Q: What surface does this 69-residue minibinder cover on its target, a cupin type-2 domain-containing protein from Rhodobacterales?

The target sequence: MPKFTPETARTEQNTDGPCGAYEALLFSDSGGLTQFGAFVEILPPGSCSSIRHWHATEDEMIYVLAGEVTVHEGAARYTLSPGEAATFPAGVAEGHYLENAGGAPVRYLVIGTRGMADVVTYPDHDRIVRLTRDPETQDIVSREITTFDGTPAGSPYDPE

The starting binder: SITAEELKAIIRYLADEMEKKNPDNAWVLERVRKAANRAKTLEDAEKVFEWLEVVYEDILRYGLHGVLH

Backbone model:
């Protein structure tokens, strides 16, 4: 069945996450798409999408549906309103993340490509994550995490 | 030393326990269980176990949407 609504799509929610609360409507996963991820993310005031990072091989973009989101990209900080977009090309070493710095929820579509492997750099946390994906489903099936100098390390979200 | 069948049983058990605590994540845990059922060698089962560990970290930390993390 190719039609999905907010009520029928797979969802992910977390009220206790490291970047604050969020909800995601997992439309691409609901429909069995594998070559990219596309989901709607909903952030309440004060939440962030992630910690600062950039991808070696995966393109990302966002498109705002409602509310206002702040984009942090390198030293830059700018807002997006409904109908506006930001893009984060693979291999551009400008760490980025999103923040709801306003007083109302924000909704945006996120799109990211999914390759066989990627390297994600977390510049504020001295972490590099090398991941691989299953060739058929594109689920992440392994992660290897190191510091910048190559020492095995814990998750960038749990620096221990 | 563990056998392939023993490791597959452990994977299925852990996936079931994770699903009980995280029922919204049943769809990804079912993929892991199916992969465990298809694994024929200990090496294949070990890869599925590593995948289960990634799913666990995603549920706790990264989010299953994974695209921005």
């Amino acid at each position: 069945m190719p039609k999905f609504t907010p009520e029928t799509a797979r969802t992910e929610q977390n009220t206790d996450g490291p970047c604050g609360a969020y909800e995601a409507l997992l439309f691409s996963d609901s429909g069995g798409l594998t070559q990219f991820g596309a989901f709607v993310e909903i952030l309440p005031p004060g939440s962030c999408s992630s910690i600062r990072h950039w991808h070696a091989t995966e393109d990302e973009m966002i498109y705002v549906l409602a509310g206002e989101v702040t984009v942090h990209e390198g030293a830059a900080r700018y807002t997006l309103s409904p109908g506006e977009a930001a893009t984060f090309p693979a291999g551009v070493a400008e760490g980025h993340y999103l923040e709801n710095a306003g007083g109302a929820p924000v909704r945006y579509l996120v799109i990211g490509t999914r390759g066989m492997a990627d390297v994600v750099t977390y510049p504020d946390h001295d972490r590099i994550v090398r991941l691989t994906r299953d060739p058929e489903t594109q689920d992440i099936v392994s992660r290897e995490i190191t510091t910048f100098d190559g020492t095995p390390a814990g998750s960038p979200y749990d620096p221990e | 030393s563990i056998t392939a069948e023993e490791l597959k049983a452990i994977i299925r058990y852990l996936a079931d326990e994770m699903e009980k605590k995280n029922p919204d994540n049943a769809w990804v845990l079912e993929r892991v269980r199916k992969a465990a059922n298809r694994a024929k060698t200990l090496e294949d089962a070990e890869k599925v176990f590593e995948w289960l560990e990634v799913v666990y970290e995603d549920i706790l930390r990264y989010g299953l949407h994974g695209v921005l993390h």

A: It covers several strands and their neighboring loops, a mix of charged, polar and hydrophobic side chains, using its second and third helices and its C-terminal tail. All structures and binding outcomes here are computed predictions, not measurements.

Q: The first step mutates the binder with Arg61Gln, Leu64Glu and Leu68Pro. Is binding lost?

A: Yes, predicted binding declines. In the starting binder, Arg61 on helix 3 forms a salt bridge with target Asp158. In the tail, Leu64 lies against target Glu12, and Leu68 against target Phe39 and Val110. The variant has no reliable placement, so charge repulsion at Glu12 and lost hydrophobic contact are only possible causes.

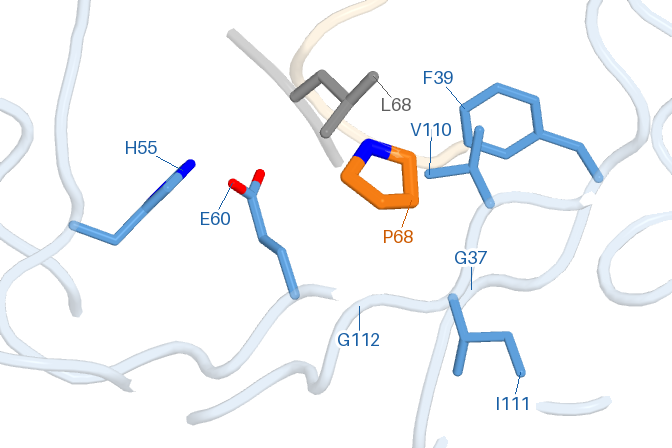
Leu68Pro overlaid on the earlier pose, with the old side chain gray, the new one orange, and target residues, including Phe39 and Val110, blue. Dashes in these pictures mark polar contacts in a single prediction; only those that persist from model to model count as bonds in the text.

Q: Do Trp51Leu, Leu64His and His65Lys strengthen the binder's hold?

A: No, modelled binding gets weaker. Trp51 on helix 3 originally covers target Asp139 and Val141, while His65 in the tail meets target Tyr22, Ala24 and Phe39 and hydrogen-bonds to Glu41. The new contacts are uncertain, and no single mutation can be blamed.

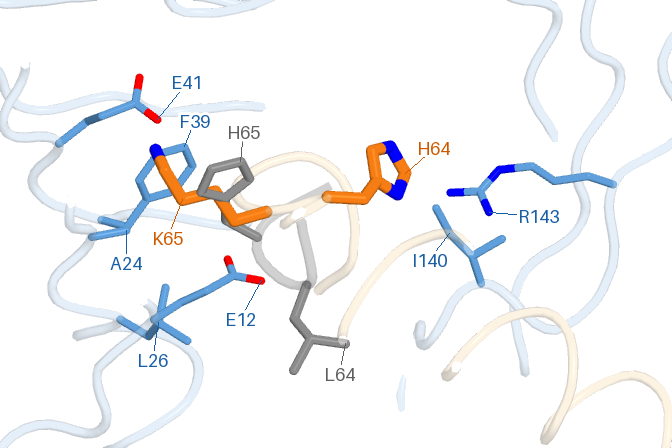
His65Lys and Leu64His overlaid on the earlier pose, near target Glu12, Phe39 and Glu41.

Q: Suppose someone swaps in Asp24Val, Glu57Asp and Leu68Asp. Is that an upgrade?

A: No, a large predicted downgrade. Binder Asp24 and Glu57 only graze the target at this stage, which makes the charge replacing hydrophobic Leu68 a natural suspect. Without a dependable pose, that remains an inference.

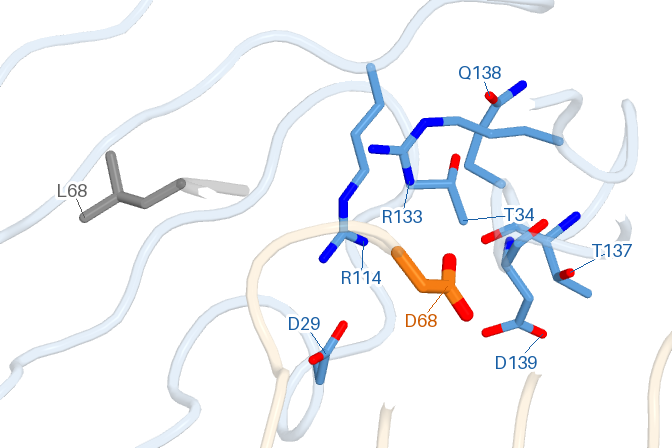
Leu68Asp overlaid on the earlier pose, with target Arg114, Arg133 and Asp139.

Q: Is the variant with Val54Arg and Leu68Pro a weaker or stronger partner?

A: Much weaker, the predictions suggest. Val54 on helix 3 normally rests on target Ile140, Val141 and Ser142. Arginine may fit poorly there, and proline may distort the tail, though the variant's position is unresolved.

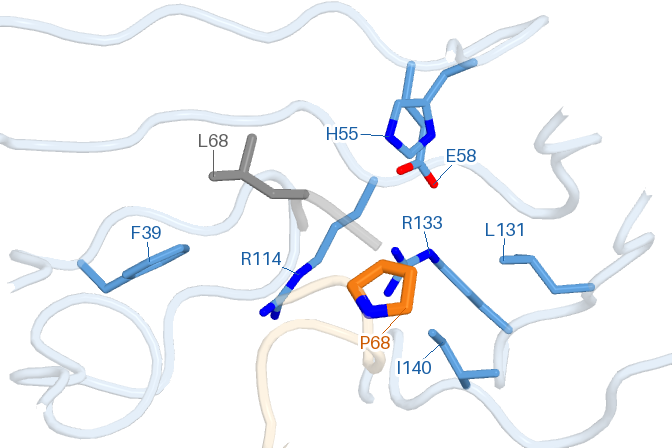
Leu68Pro overlaid on the earlier pose, with target Phe39, His55 and Ile140.

Q: Could Gly63Asn, Leu64Ile and Leu68Thr boost affinity?

A: No, they are expected to reduce it sharply, and no clear pose emerges. Binder Gly63 hardly contacts the target, but glycine allows backbone turns that the tail may need. Threonine also offers less hydrophobic surface than Leu68 presents to target Phe39.

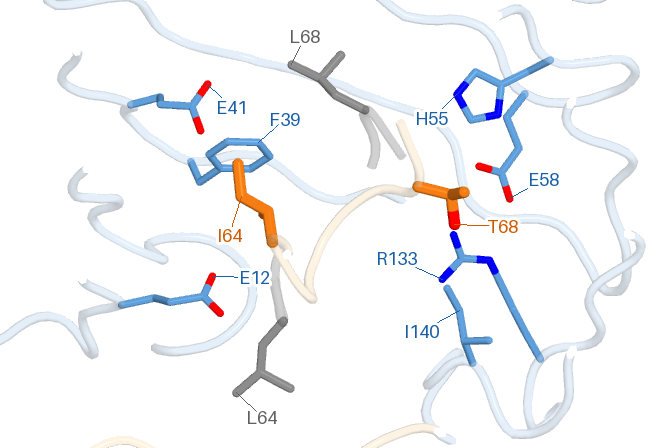
Leu68Thr and Leu64Ile overlaid on the earlier pose, with target Glu12, Phe39 and His55.

Q: What's the effect of Gly63Tyr, Gly66Trp and Val67Leu?

A: Negative, and strongly so in the predictions. Beforehand, binder Gly66 has no lasting contact, and the backbone of Val67 hydrogen-bonds to target His55. Two bulky rings in place of glycines could disrupt the tail's shape, but the model is too uncertain to show how.

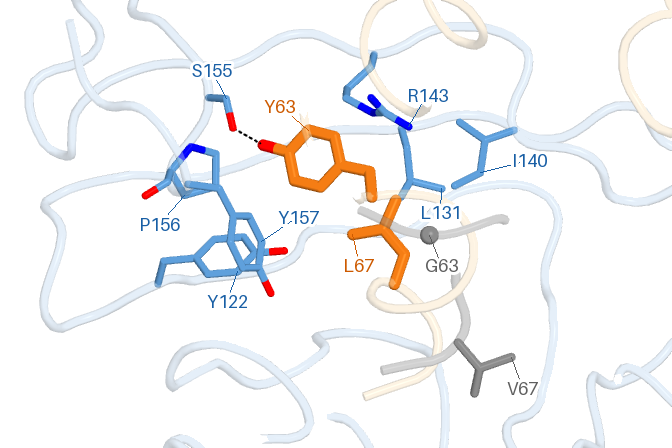
Val67Leu and Gly63Tyr, with target Tyr122, Arg143 and Tyr157.

Q: With Val28Arg, Arg61Tyr and His65Arg, is binding lost?

A: No, there is a large predicted gain, and this becomes the best design so far. Binder Arg65 keeps the histidine's contacts with target Tyr22, Ala24 and Phe39. It gives up a backbone hydrogen bond to target Glu12, but forms a salt bridge with Glu41 and a hydrogen bond to the backbone of Ser49. A long side chain with a positive tip seems well suited to aromatic rings beside an acid.

Binder Tyr61 trades the salt bridge with target Asp158 for contact with Ser155, still lying against Tyr157. On helix 2, Arg28 brushes target Asp139 and Ile140, and Asp24 now engages target Glu12 and Gln13. The three mutations' contributions cannot be separated here.

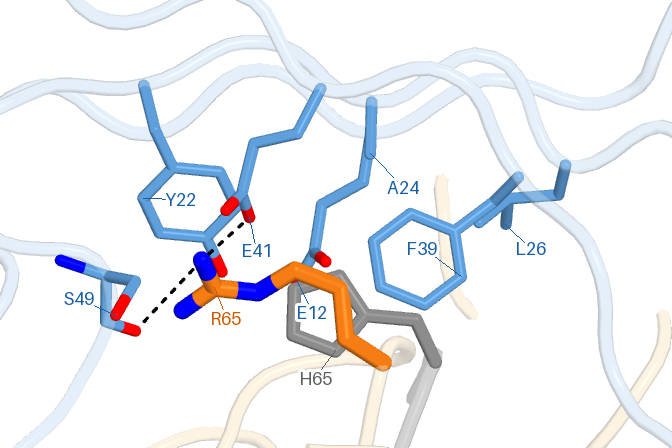
His65Arg, with target Tyr22, Phe39, Glu41 and Ser49.

Q: On that design, do Leu68Ser and His69Tyr strengthen the hold?

A: No, computed binding gets far weaker. Leu68 sits against target Gly37 and Phe39, whereas serine finds no stable partner. Binder residue 69 moves from target Ser49 to His55, and the whole binder shifts. This fits a need for hydrophobic bulk at 68, although the tyrosine may contribute.

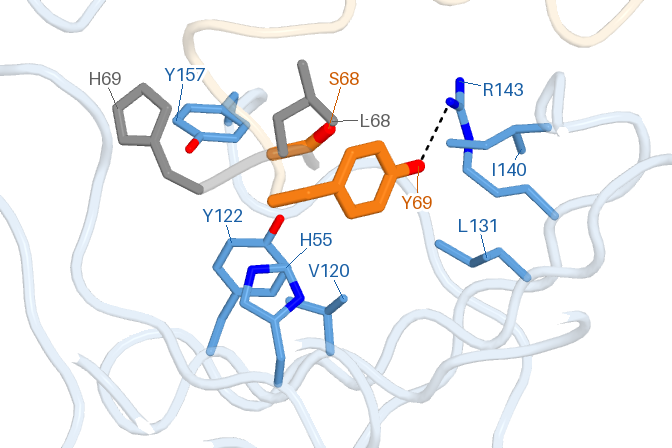
His69Tyr and Leu68Ser, with target His55, Tyr122 and Ile140.

Q: Suppose Val67Ile goes in alone. Would that be an upgrade?

A: No, the prediction is more of a wash, so valine stays. A contact with target Ile140 disappears, but the hydrogen bond to target His55 survives. That bond uses the binder's backbone, which may explain why a similar side chain is tolerated.

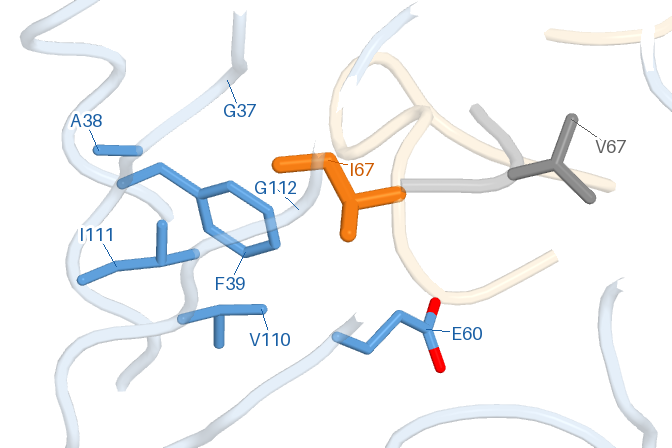
Val67Ile, with target Phe39, Val110 and Gly112.

Q: Do Val54Ile and Arg65Ser make a weaker or stronger partner?

A: Far weaker, it appears from the model. Ile54 touches the same target stretch as valine, Ile140 through Arg143. Ser65, however, loses all of arginine's contacts, including the salt bridge to target Glu41, and the binder changes position. The short serine is the likelier cause.

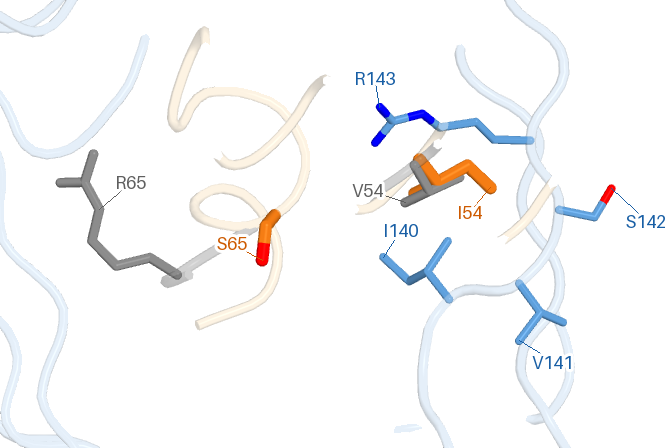
Arg65Ser and Val54Ile, with the old binder overlaid on the new pose, beside target Ile140 through Arg143.

Q: Could Tyr61Met boost affinity?

A: No, it is predicted to reduce binding. Methionine still reaches target Tyr157, but touches Asp158 instead of Ser155, and binder Asp24 loses its hold on target Glu12 and Gln13. This lone mutation shows that tyrosine is preferred, perhaps because a rigid ring seats helix 3 better than a flexible chain.

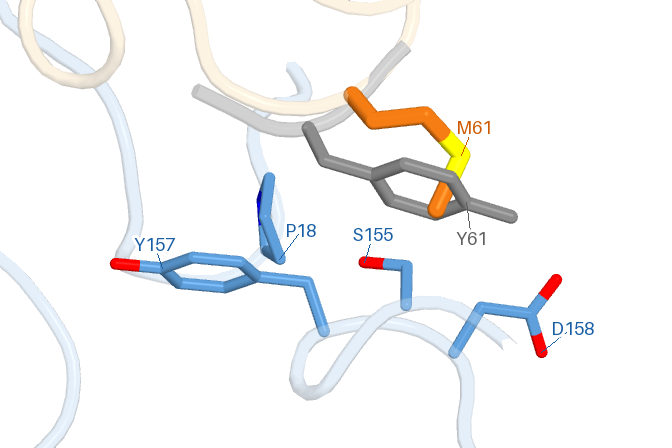
Tyr61Met, with target Ser155, Tyr157 and Asp158.

Q: What does Trp51His do to binding?

A: Neutral is the prediction, and tryptophan is retained. Histidine stays against target Val141, while losing the backbone hydrogen bond to it and the contact with Asp139. A smaller ring apparently suffices.

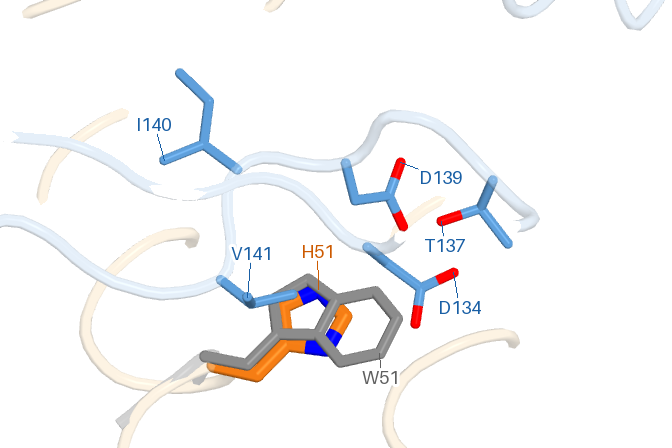
Trp51His, with target Asp139 and Val141.

Q: The next step pairs Arg31His with His69Gly. Is binding lost?

A: No, modelled binding improves, and both mutations carry forward. Arg31 on helix 2 has a salt bridge with target Asp139, but sits near the positive target Arg10. Histidine hydrogen-bonds to Asp139 and keeps the contact with target Thr137, plausibly with less repulsion.

At the tail's tip, Gly69 exchanges contact with target Ser49 for a backbone hydrogen bond to Tyr122. Binder Arg38 also gains a salt bridge to target Glu136, and binder Tyr62 a hydrogen bond to target Ser155. Either mutation, or both, could be responsible.

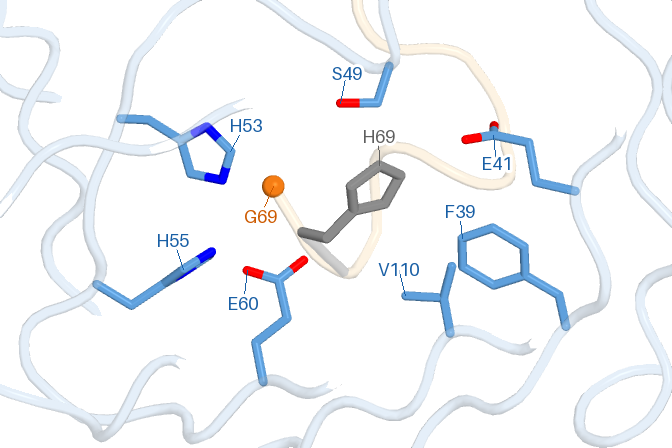
His69Gly, with target Ser49, His53 and His55.

Q: Does Asn25Tyr strengthen the binder's hold?

A: Yes, it strengthens predicted binding and joins the best design so far. Asn25 on helix 2 has no persistent contact, whereas tyrosine lies against target Glu12 and hydrogen-bonds to it. The extra reach seems to outweigh losing the bond between binder Tyr62 and target Ser155.

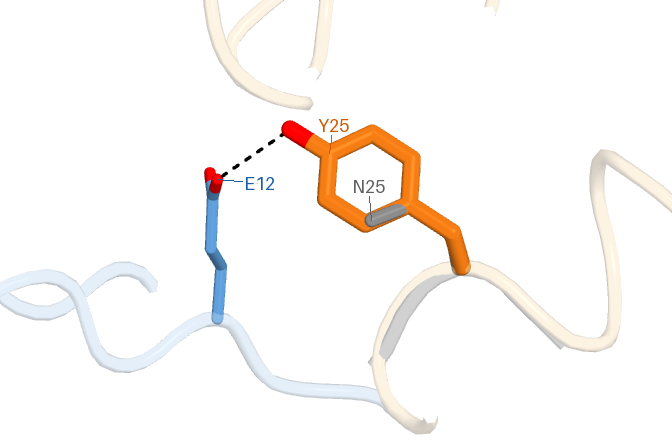
Asn25Tyr, with target Glu12.

Q: Suppose someone adds Arg28Ala, Asp58Tyr and Arg65Thr. Is that an upgrade?

A: No, a steep computed downgrade. Three salt bridges vanish: binder Arg28 to target Asp139, binder Asp58 to target Arg143, and binder Arg65 to target Glu41. Alanine makes no lasting contact, tyrosine leans on target Ile140, and threonine keeps only target Phe39. Those contacts apparently cannot replace the charge pairs.

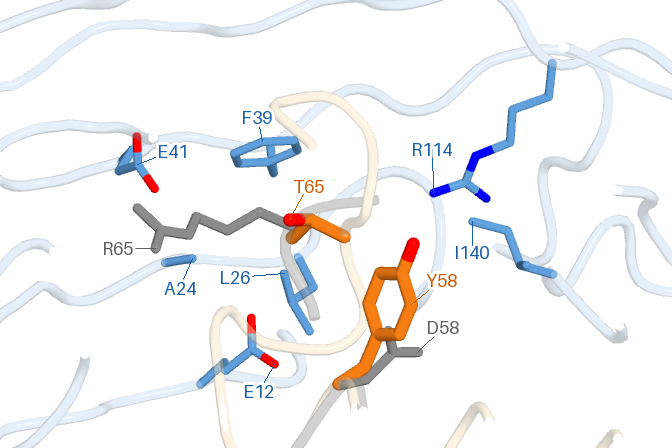
Arg65Thr and Asp58Tyr, with target Phe39, Glu41 and Ile140.

Q: Is the variant with Asp24Lys, Tyr62Leu and Leu64Tyr a weaker or stronger partner?

A: Weaker, according to the model. Lys24 lacks aspartate's contact with target Glu12 and its hydrogen bond to the Gln13 backbone. Leu62 keeps target Tyr157 but loses Arg143. Tyr64 adds a hydrogen bond to target Asp29, yet binder Arg28 loses its salt bridge, so the cost may be spread over several sites.

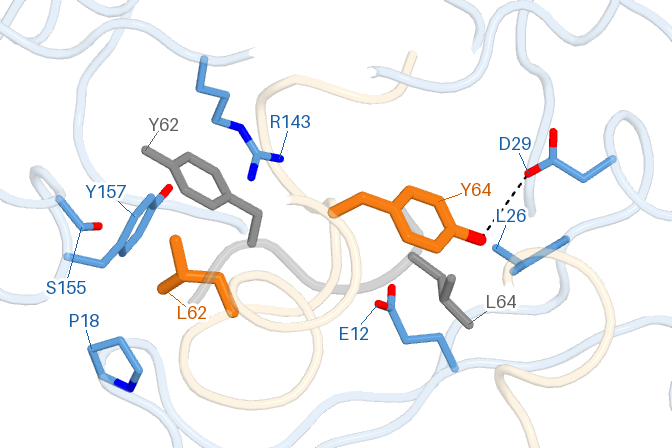
Leu64Tyr and Tyr62Leu, with target Leu26, Asp29, Arg143 and Tyr157.

Q: Could Tyr62Phe boost affinity?

A: No, binding is expected to stay level, and tyrosine remains. Phenylalanine preserves the contacts with target Arg143 and Tyr157 and adds Pro156. The hydroxyl thus seems dispensable at this end of helix 3.

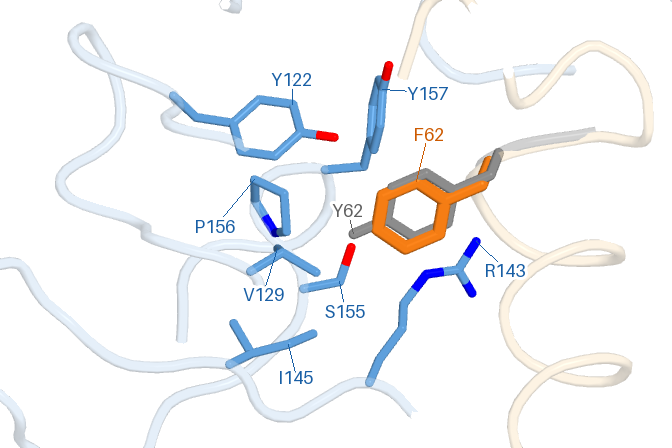
Tyr62Phe, with target Arg143, Pro156 and Tyr157.

Q: What's the effect of Glu57Asn with Asp58Asn?

A: Negative, by a wide predicted margin. Both helix 3 acids form salt bridges with target Arg143, which the neutral asparagines scarcely reach. Negative charge probably matters here, though this step cannot say which acid matters more.

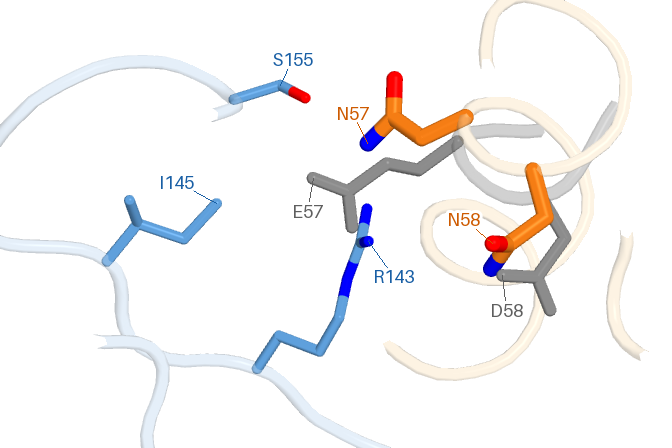
Glu57Asn and Asp58Asn, with target Arg143, Ile145 and Ser155.

Q: With Leu60Gln, is binding lost?

A: No, it is preserved in the prediction, and the mutation is not kept. Either side chain on helix 3 only skims target Pro18. Binder Tyr62 regains its hydrogen bond to target Ser155, without evident benefit.

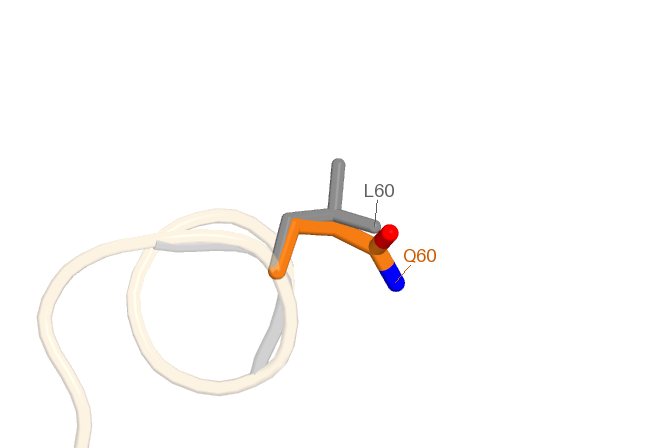
Leu60Gln, with no target residue near enough to be drawn.

Q: Which design is best overall?

A: The one carrying Asn25Tyr, Val28Arg, Arg31His, Arg61Tyr, His65Arg and His69Gly. It is predicted to bind far better than the starting binder, and its interface is modelled with confidence.

Its sequence: SITAEELKAIIRYLADEMEKKNPDYAWRLEHVRKAANRAKTLEDAEKVFEWLEVVYEDILYYGLRGVLG

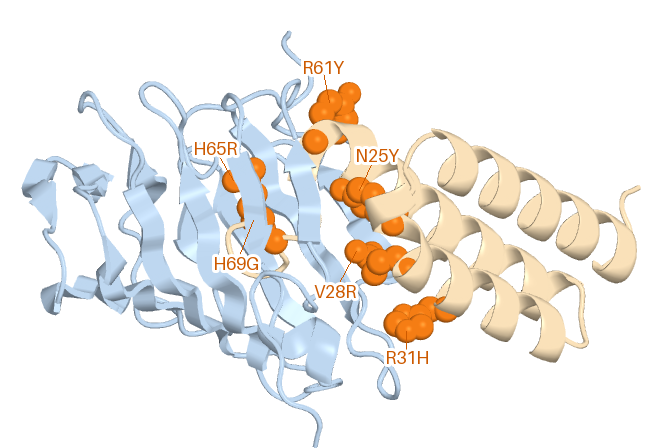
The whole complex, with the target pale blue, the binder pale orange, and side chains that differ from the start as orange spheres.

Q: So what does this target want from a binder?

A: In the tail, the predictions favor arginine at 65, lying across target Tyr22 and Phe39 to reach Glu41, and leucine at 68 against target Phe39 and Val110. The backbone at binder positions 64, 67, 68 and 69 supplies hydrogen bonds, with glycine fitting well at the tip.

On helix 3, they favor acids at 57 and 58 facing target Arg143, a compact hydrophobic residue at 54, and rings at 61 and 62 against target Tyr157. On helix 2, the preferred design has Asp24 and Tyr25 at target Glu12, and Arg28 and His31 at target Asp139. Single mutations support the tyrosines at 25 and 61, while most other preferences rest on combined changes.

The binder tolerates histidine at 51, glutamine at 60, phenylalanine at 62 and isoleucine at 67. The predictions argue against proline or polar residues at 68, short side chains at 65, replacing the glycines at 63 and 66, and neutralizing the acid pair at 57 and 58.